# Meeting charge and hydrophobicity on a Hoeflea toxin

How can one binding surface accommodate both positive charges and oily side chains? That was the problem posed by the cytotoxic translational repressor of a Hoeflea toxin-antitoxin stability system, where a helix rich in basic residues lay beside partly hydrophobic strands.

The target was: MTWAVSFTKSARKQFSKLNPTDRSRVLKFLHERVVPHPDPRLLAKRLQGKTEELWRFRVGDLRIIVQISEGLMTIVVIEIGHRREIYR

The starting antibody Fv was: VH: EVQLVQSGAEVKKPGASVKVSCKASGYTFTVDATHWVRQAPGQGLEWIGGIDLALGQAFYRRKFQGRVTMTADTSTSTVYMELSSLRSEDTAVYYCAREYYYDDDYIDYWGQGTLVTVSS VL: DVQVTQSPSSLSASVGDRVTITCRSSQSLLDSDGKSYLSWYLHKPGKAPQLLIYEASTRASGVPDRFSGSGSGTDFTLTISSLQPEDFATYYCQQDYIILLTFGQGTKVEIK

Co-folded model of the target and the binder:
Amino acid sequence: MTWAVSFTKSARKQFSKLNPTDRSRVLKFLHERVVPHPDPRLLAKRLQGKTEELWRFRVGDLRIIVQISEGLMTIVVIEIGHRREIYR
Amino acid sequence: EVQLVQSGAEVKKPGASVKVSCKASGYTFTVDATHWVRQAPGQGLEWIGGIDLALGQAFYRRKFQGRVTMTADTSTSTVYMELSSLRSEDTAVYYCAREYYYDDDYIDYWGQGTLVTVSS
Amino acid sequence: DVQVTQSPSSLSASVGDRVTITCRSSQSLLDSDGKSYLSWYLHKPGKAPQLLIYEASTRASGVPDRFSGSGSGTDFTLTISSLQPEDFATYYCQQDYIILLTFGQGTKVEIK
């Protein structure tokens, strides 16, 4: 009943460039809110206009773009950034 | 100049646990991940899991979930893998490998391997 | 999980031959940064695996020029342009596009 969370290589690099406070906020959100949630899509907004089904979590000024595979109970973090950077 | 030194060979009975260590030495560690890969006799390389120090998180292959734990002691640059409820099919050489995220280069260093033998 | 599958499982070749090994991924390994995260390793009995190629086509430090990698997305190739006696080994592709790493089943290269 728990979700596995993983990262793409580029998302992992983006994470490492965040300041320590923001890194802690991202990890806390993923570990405490997303992993135990029965359906983490309820915490997210589906992104429109994409050929892939992508979802966005919001953590303060940060946005976390993910792919969600319900069949595998797996969430892959694709992109992490501040709101202004992600809207590009 | 980066070296990964693993603990010595182990012989275990089914149902026991084994804890293998992997100590790094060398220059500059900023952000890294340590992966554990095994090769059973006559088989290919199998990724078991890894621990990512920046993410503060371990990632495990589903097949090992619940039987494996990876921990790190950053003060000694040592990572540990503990595999519990051992079976004969867990007999393998276990390798650690470190991945450093330094200036967009991948530096991949491997330990010498640790033979774990599980026999009754 | 991302699966990577190698072909062939084994091959026999002579010194000087060109050897080609393929790897196919169950999903694209092409990241938004334009790089495909597929690595190639060489593994000999009794030794640790040795990285040959990373990011599909980048040769690791100290790896001879006869080794080259190509491909993007889902289809990748390792080429040994002129096989040497020390190249007798098993070769593995490995994806690291997603942190949950996966190895191919291996290709054993035997010298005739």
């Amino acid at each position: 009943m728990t979700w596995a969370v993983s990262f793409t290589k580029s998302a992992r690099k983006q994470f490492s460039k965040l300041n320590p406070t923001d890194r802690s906020r991202v990890l806390k959100f993923l570990h405490e809110r997303v992993v135990p949630h029965p359906d983490p899509r309820l915490l997210a907004k589906r992104l429109q206009g994409k050929t892939e089904e992508l979802w966005r979590f919001r953590v303060g000024d940060l946005r976390i773009i993910v792919q969600i595979s319900e069949g595998l109970m797996t969430i892959v973090v694709i992109e992490i950034g501040h709101r202004r950077e992600i809207y590009r | 100049e980066v070296q990964l030194v693993q603990s010595g060979a182990e012989v275990k009975k089914p149902g026991a646990s084994v804890k293998v260590s992997c100590k790094a030495s060398g220059y500059t560690f900023t952000v890294d991940a340590t992966h554990w890969v095994r090769q059973a006799p006559g088989q290919g390389l199998e990724w078991i899991g890894g621990i990512d120090l920046a993410l503060g998180q371990a990632f495990y292959r589903r097949k090992f979930q619940g039987r494996v734990t990876m921990t790190a002691d950053t003060s000694t640059s040592t990572v540990y893998m503990e595999l519990s409820s051992l079976r004969s099919e867990d007999t393998a050489v276990y390798y650690c490998a470190r991945e450093y995220y330094y200036d967009d280069d991948y530096i991949d260093y491997w330990g010498q391997g640790t033979l774990v033998t599980v026999s009754s | 999980d991302v699966q990577v599958t190698q072909s062939p499982s084994s091959l026999s070749a002579s010194v000087g031959d060109r050897v080609t090994i393929t790897c196919r991924s169950s999903q694209s390994l092409l990241d938004s940064d334009g790089k495909s995260y597929l690595s190639w390793y060489l593994h000999k009995p009794g030794k640790a695996p040795q990285l040959l190629i990373y990011e599909a086509s980048t040769r690791a430090s100290g790896v001879p020029d006869r080794f080259s990698g190509s491909g993007s997305g889902t289809d990748f190739t390792l080429t040994i342009s002129s096989l040497q006696p020390e190249d007798f080994a098993t070769y593995y592709c490995q994806q690291d596009y997603i942190i949950l790493l996966t190895f191919g089943q291996g290709t054993k290269v035997e010298i005739k």

Every structure and binding outcome here was computed, and none was measured. H: and L: mark the antibody's heavy and light chains, each numbered sequentially; unprefixed residues belong to the target. Each design was made from the best so far, the parent, which only a predicted improvement replaced.

## The helix and its neighboring strands

We began with D to I at position H:52 and L to T at H:53, both in CDR-H2. Predicted affinity was severely compromised. H:D52 had formed a salt bridge with R12, which isoleucine could not supply, while H:L53 had no steady partner. The complex could no longer be modelled reliably.

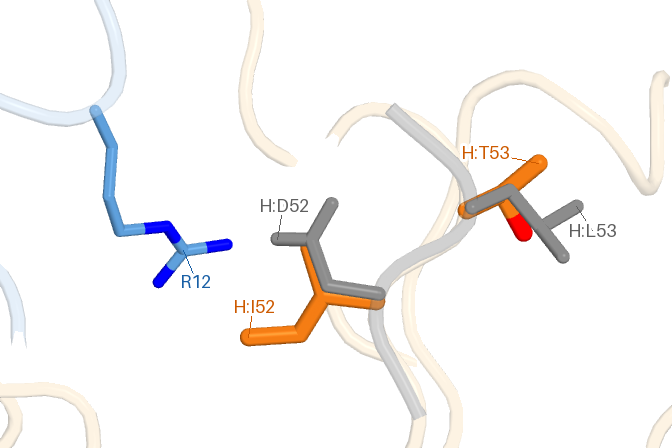
D to I at H:52 and L to T at H:53 near R12, with old side chains gray, new ones orange and target residues blue. These views use one predicted model apiece and draw its polar contacts as dashes; the text goes by what most predictions agree on, which may be fewer bonds.

Relative to the parent, Y to D at H:101 with I to Q at L:98 seemed to strongly disfavor the modelled complex. The CDR-H3 tyrosine had rested against K9 and R12, and the CDR-L3 isoleucine against V76. No dependable arrangement emerged, perhaps because both replacements offered less nonpolar surface.

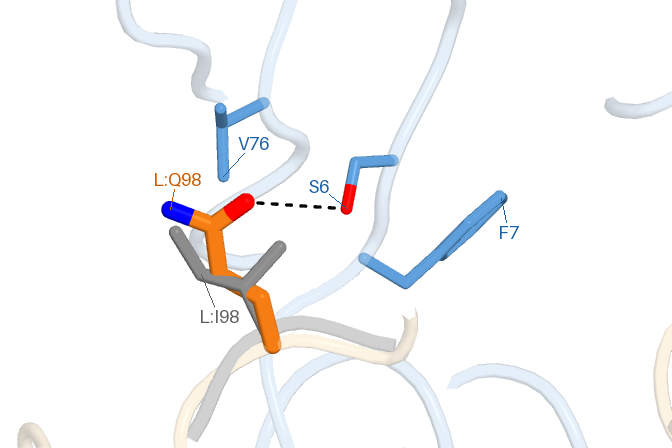
I to Q at L:98, beside S6, F7 and V76.

L to F at H:55 with Y to E at H:101 was predicted to be very detrimental to binding. The leucine had nestled among F7, R12 and F15. A ring may have crowded that spot, or glutamate may have replaced tyrosine poorly; the new geometry was too uncertain to tell.

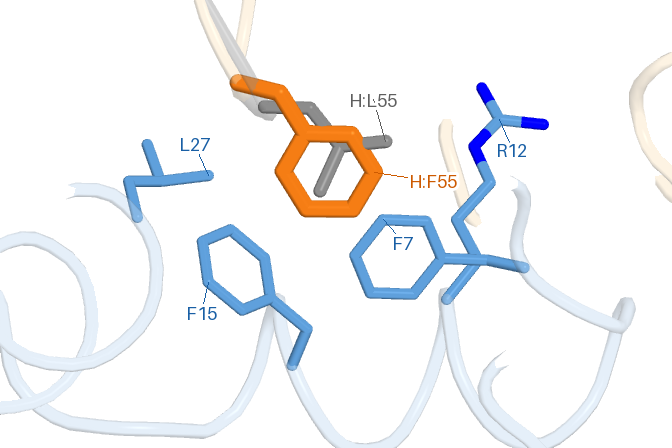
L to F at H:55, with F7, R12, F15 and L27.

The computed outcome of Y to W at L:37 and Y to E at L:97 was a large loss of binding. In CDR-L1, L:Y37 had touched K9 and hydrogen-bonded to K13, while L:Y97 had met T8 and the K9 backbone. Tryptophan lacked the hydroxyl and glutamate the ring, but their contacts remained unresolved.

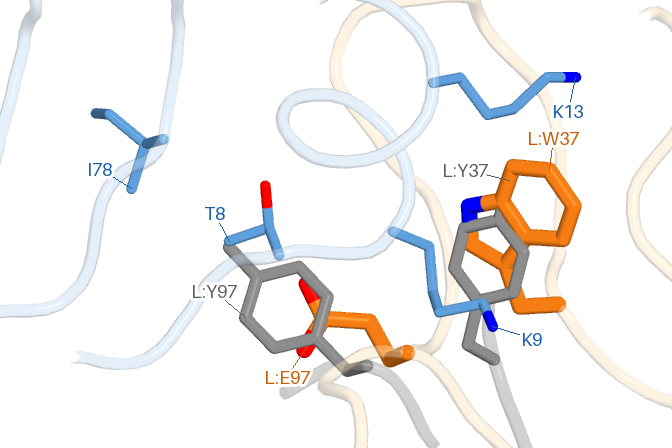
Y to W at L:37 and Y to E at L:97, near T8, K9 and K13.

With Y to E at H:101 and I to N at L:98, estimated affinity fell far below the parent's. Again, side chains that had packed against K9, R12 and V76 became more polar, and no convincing placement resulted. Adding an acid near basic residues was apparently not enough.

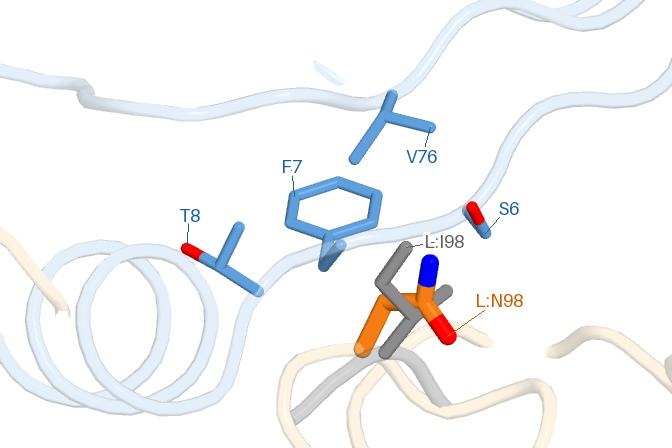
I to N at L:98, beside S6, F7, T8 and V76.

Next came F to I at H:29 and I to P at L:99, and predicted affinity improved. Neither residue at H:29 made steady contact. Proline, lacking a backbone NH, gave up isoleucine's backbone hydrogen bond with F7 and its packing against R12, and merely grazed F7. L:I98 also left V76.

Those losses did not explain the gain, but CDR-H3 may have: H:Y101 acquired a backbone hydrogen bond to S16, and H:Y102 settled against S16 and K17. This design became the parent.

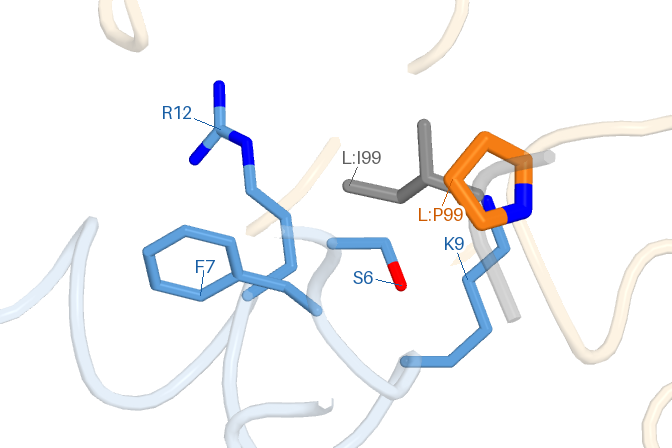
I to P at L:99, with S6, F7, K9 and R12.

## Around S10, R12 and K13

D to Y at L:33 with E to D at L:55 seemed to strongly disfavor the modelled complex. The new tyrosine traded contact with S10 for Q14 and R88. In CDR-L2, the shorter aspartate lost glutamate's salt bridge to K13, suggesting that reach mattered as well as charge. The H:Y101 bond to S16 also disappeared.

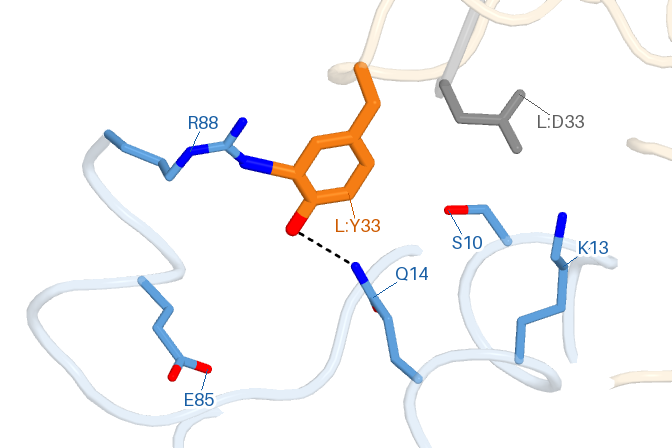
D to Y at L:33, with S10, K13, Q14 and R88.

D to W at H:52 with D to Q at L:33 was expected to harm binding greatly. A bulky neutral ring replaced the acid paired with R12, and a longer amide replaced the aspartate against S10. Neither could be placed with confidence.

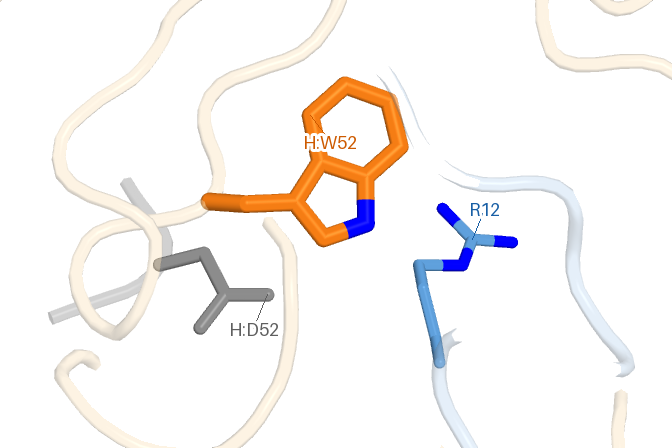
D to W at H:52, beside R12.

For Y to A at H:101 and D to V at L:33, the predicted outcome was a large loss of binding. Alanine removed the ring lying against R12, and valine put a branched hydrocarbon where aspartate had met polar S10. With no trustworthy complex, either could have been responsible.

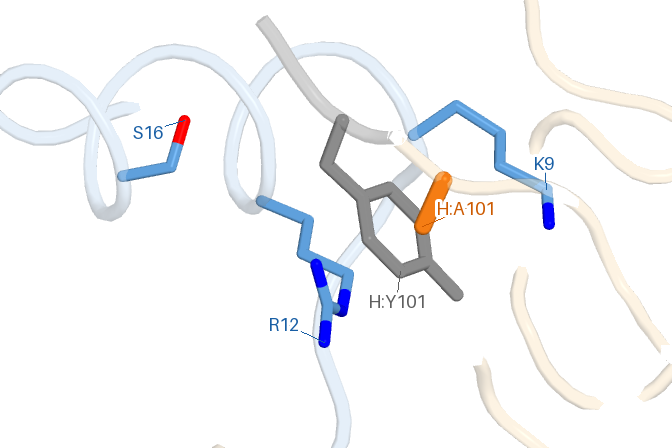
Y to A at H:101, with K9, R12 and S16.

D to K at H:105 with Y to R at L:97 made the predicted interaction stronger. H:D105 had touched K9 and K13, whereas lysine found no steady partner. L:R97 exchanged tyrosine's packing against T8 for a backbone-to-backbone hydrogen bond with K9. Elsewhere, L:D31 gained a hydrogen bond to T8, while H:D103 lost a salt bridge to K17.

Charge alone would have argued against this pair, so perhaps the loops seated better. Both mutations were carried forward.

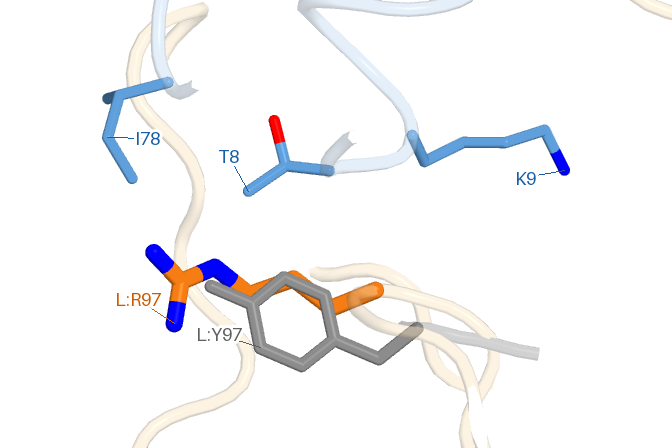
Y to R at L:97, near T8, K9 and I78.

With L to R at H:55 and Y to R at L:37, estimated affinity was far lower than the parent's. These arginines replaced residues lying against R12, K9 and K13, and the leucine had also met F7 and F15. Repulsion and lost packing were plausible causes, though no reliable structure showed them.

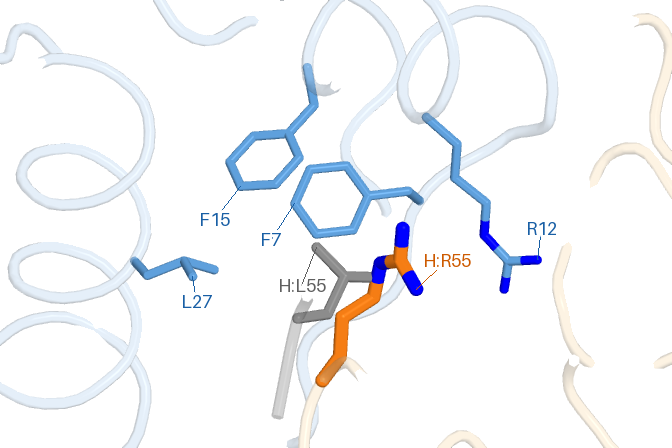
L to R at H:55, with F7, R12, F15 and L27.

For D to Q at H:32 and I to T at H:107, predicted affinity improved. In CDR-H1, glutamine hydrogen-bonded to R12, where the shorter aspartate had made no steady contact. H:107 had no lasting partner before or after. L:I98 regained V76, while H:Y101 left K9 and R12. Glutamine's reach may have helped, but it was never tested alone. This design became the parent.

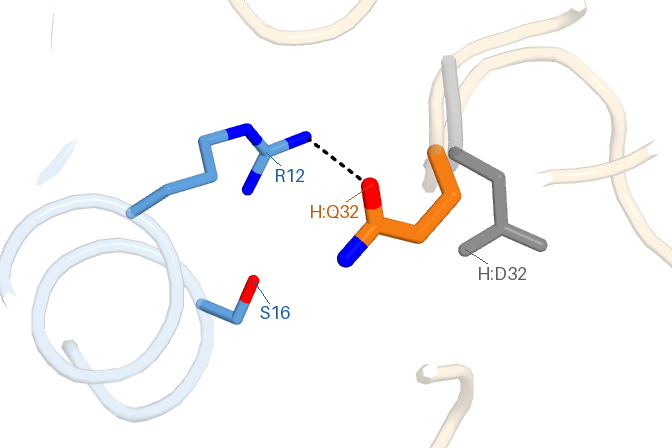
D to Q at H:32, near R12 and S16.

## Around K9

Y to G at L:37 with D to G at L:96 seemed to strongly disfavor the computed complex. Glycine removed both the ring against K9 and K13 and an acid paired with K9. It may also have loosened the loops, and no clear binding mode remained.

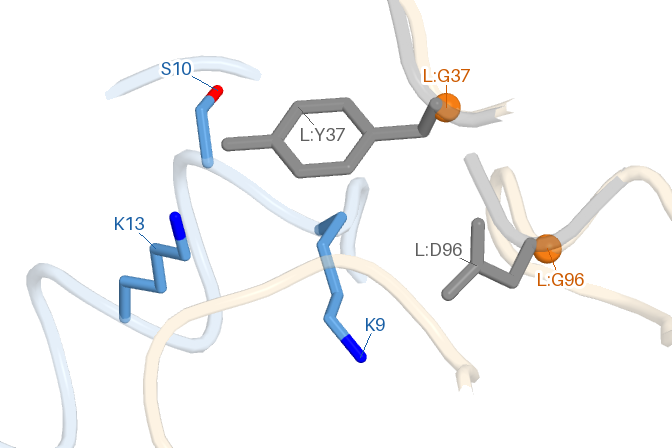
Y to G at L:37 and D to G at L:96, laid onto the parent's pose near K9, S10 and K13.

D to G at H:52 with E to M at H:99 was predicted to be highly detrimental to binding. These acids had formed salt bridges with R12 and K9, respectively. Methionine offered length without charge, glycine offered neither, and the antibody's placement became uncertain.

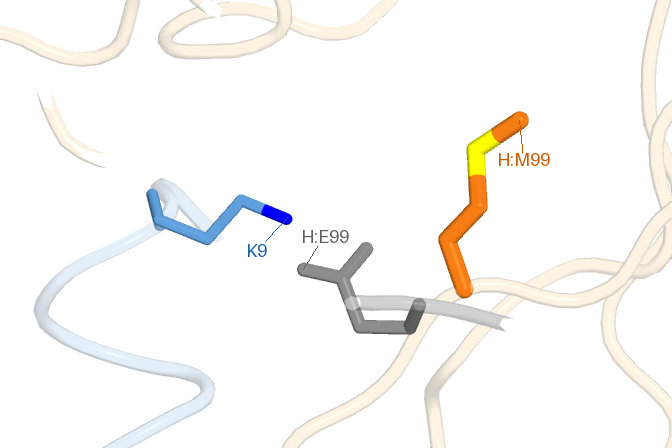
E to M at H:99, beside K9.

The computed outcome of K to T at H:105 and R to Y at L:97 was a loss of binding. Threonine, like lysine, made no steady contact. The restored tyrosine kept the K9 backbone bond and added packing against T8, so local contacts did not explain the decline. Farther away, H:Y106 lost its hydrogen bond to K13, which may have contributed.

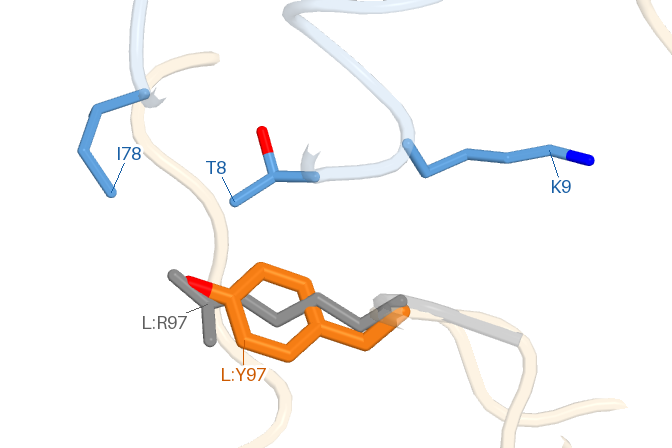
R to Y at L:97, near T8, K9 and I78.

## The patch at F7 and F15

L to D at H:55 with R to E at L:97 made the predicted interaction much weaker. Aspartate would probably have been costly to bury where leucine had met two phenylalanines. The model was too uncertain to show whether L:E97 kept the K9 backbone bond.

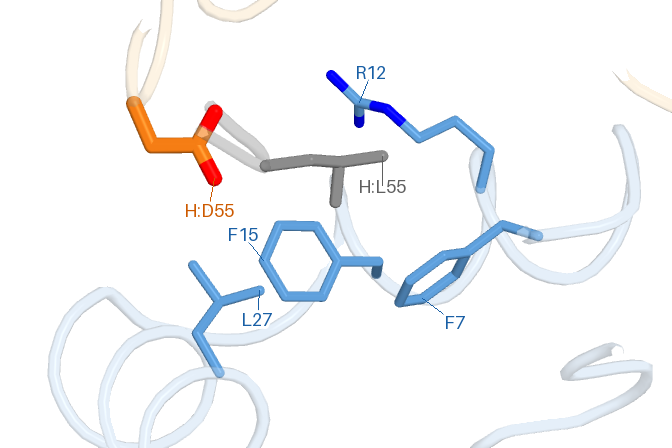
L to D at H:55, laid onto the parent's pose near F7, R12 and F15.

With L to Q at H:55 and Y to V at L:37, estimated affinity was far below the parent's. Glutamine kept F7 but lost R12 and F15; valine kept K9 but lost K13. R12 switched its salt bridge from H:D52 to H:E99, and new CDR-H3 packing apparently did not compensate.

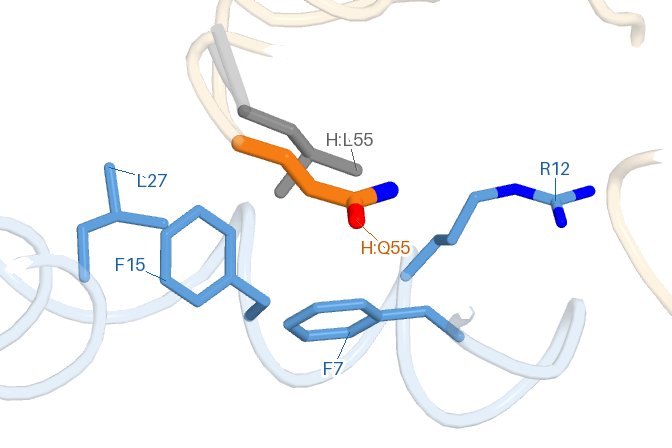
L to Q at H:55, with F7, R12, F15 and L27.

## The whole interface

The best design, predicted to bind far better than the start, combined F to I at H:29, D to Q at H:32, D to K at H:105, I to T at H:107, Y to R at L:97 and I to P at L:99.

Its sequence was: VH: EVQLVQSGAEVKKPGASVKVSCKASGYTITVQATHWVRQAPGQGLEWIGGIDLALGQAFYRRKFQGRVTMTADTSTSTVYMELSSLRSEDTAVYYCAREYYYDDKYTDYWGQGTLVTVSS VL: DVQVTQSPSSLSASVGDRVTITCRSSQSLLDSDGKSYLSWYLHKPGKAPQLLIYEASTRASGVPDRFSGSGSGTDFTLTISSLQPEDFATYYCQQDRIPLLTFGQGTKVEIK

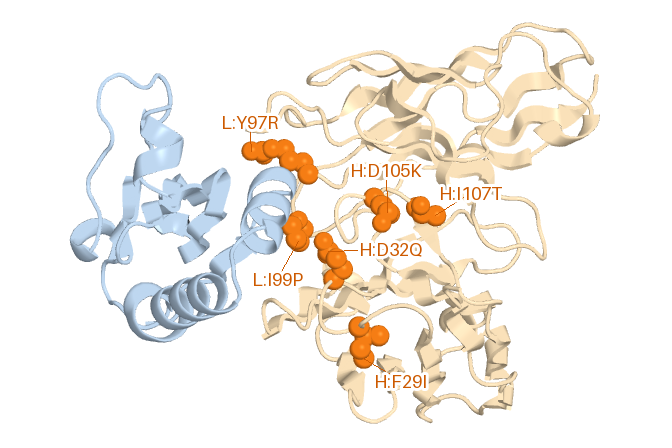
The final complex, with the target pale blue, the antibody pale orange and side chains differing from the start as orange spheres.

So what did this target want? The predictions favored acids placed to reach its basic side chains: H:D52 for R12, H:E99 and L:D96 for K9, and L:E55 for K13. They favored leucine at H:55 against F7 and F15, isoleucine at L:98 against V76, and tyrosines at L:37 and H:101 along the helix. Hydrogen bonds from H:Q32 to R12, from L:D31 to T8 and S10, and from the L:R97 backbone to K9 rounded out the interface.

Because mutations came in pairs, each preference remained an inference. Taken together, the predictions argued against removing or shortening those acids, stripping away those tyrosine rings, or putting polar or charged side chains on the hydrophobic contacts. Where a charge sat seemed to matter more than how negative the antibody was overall.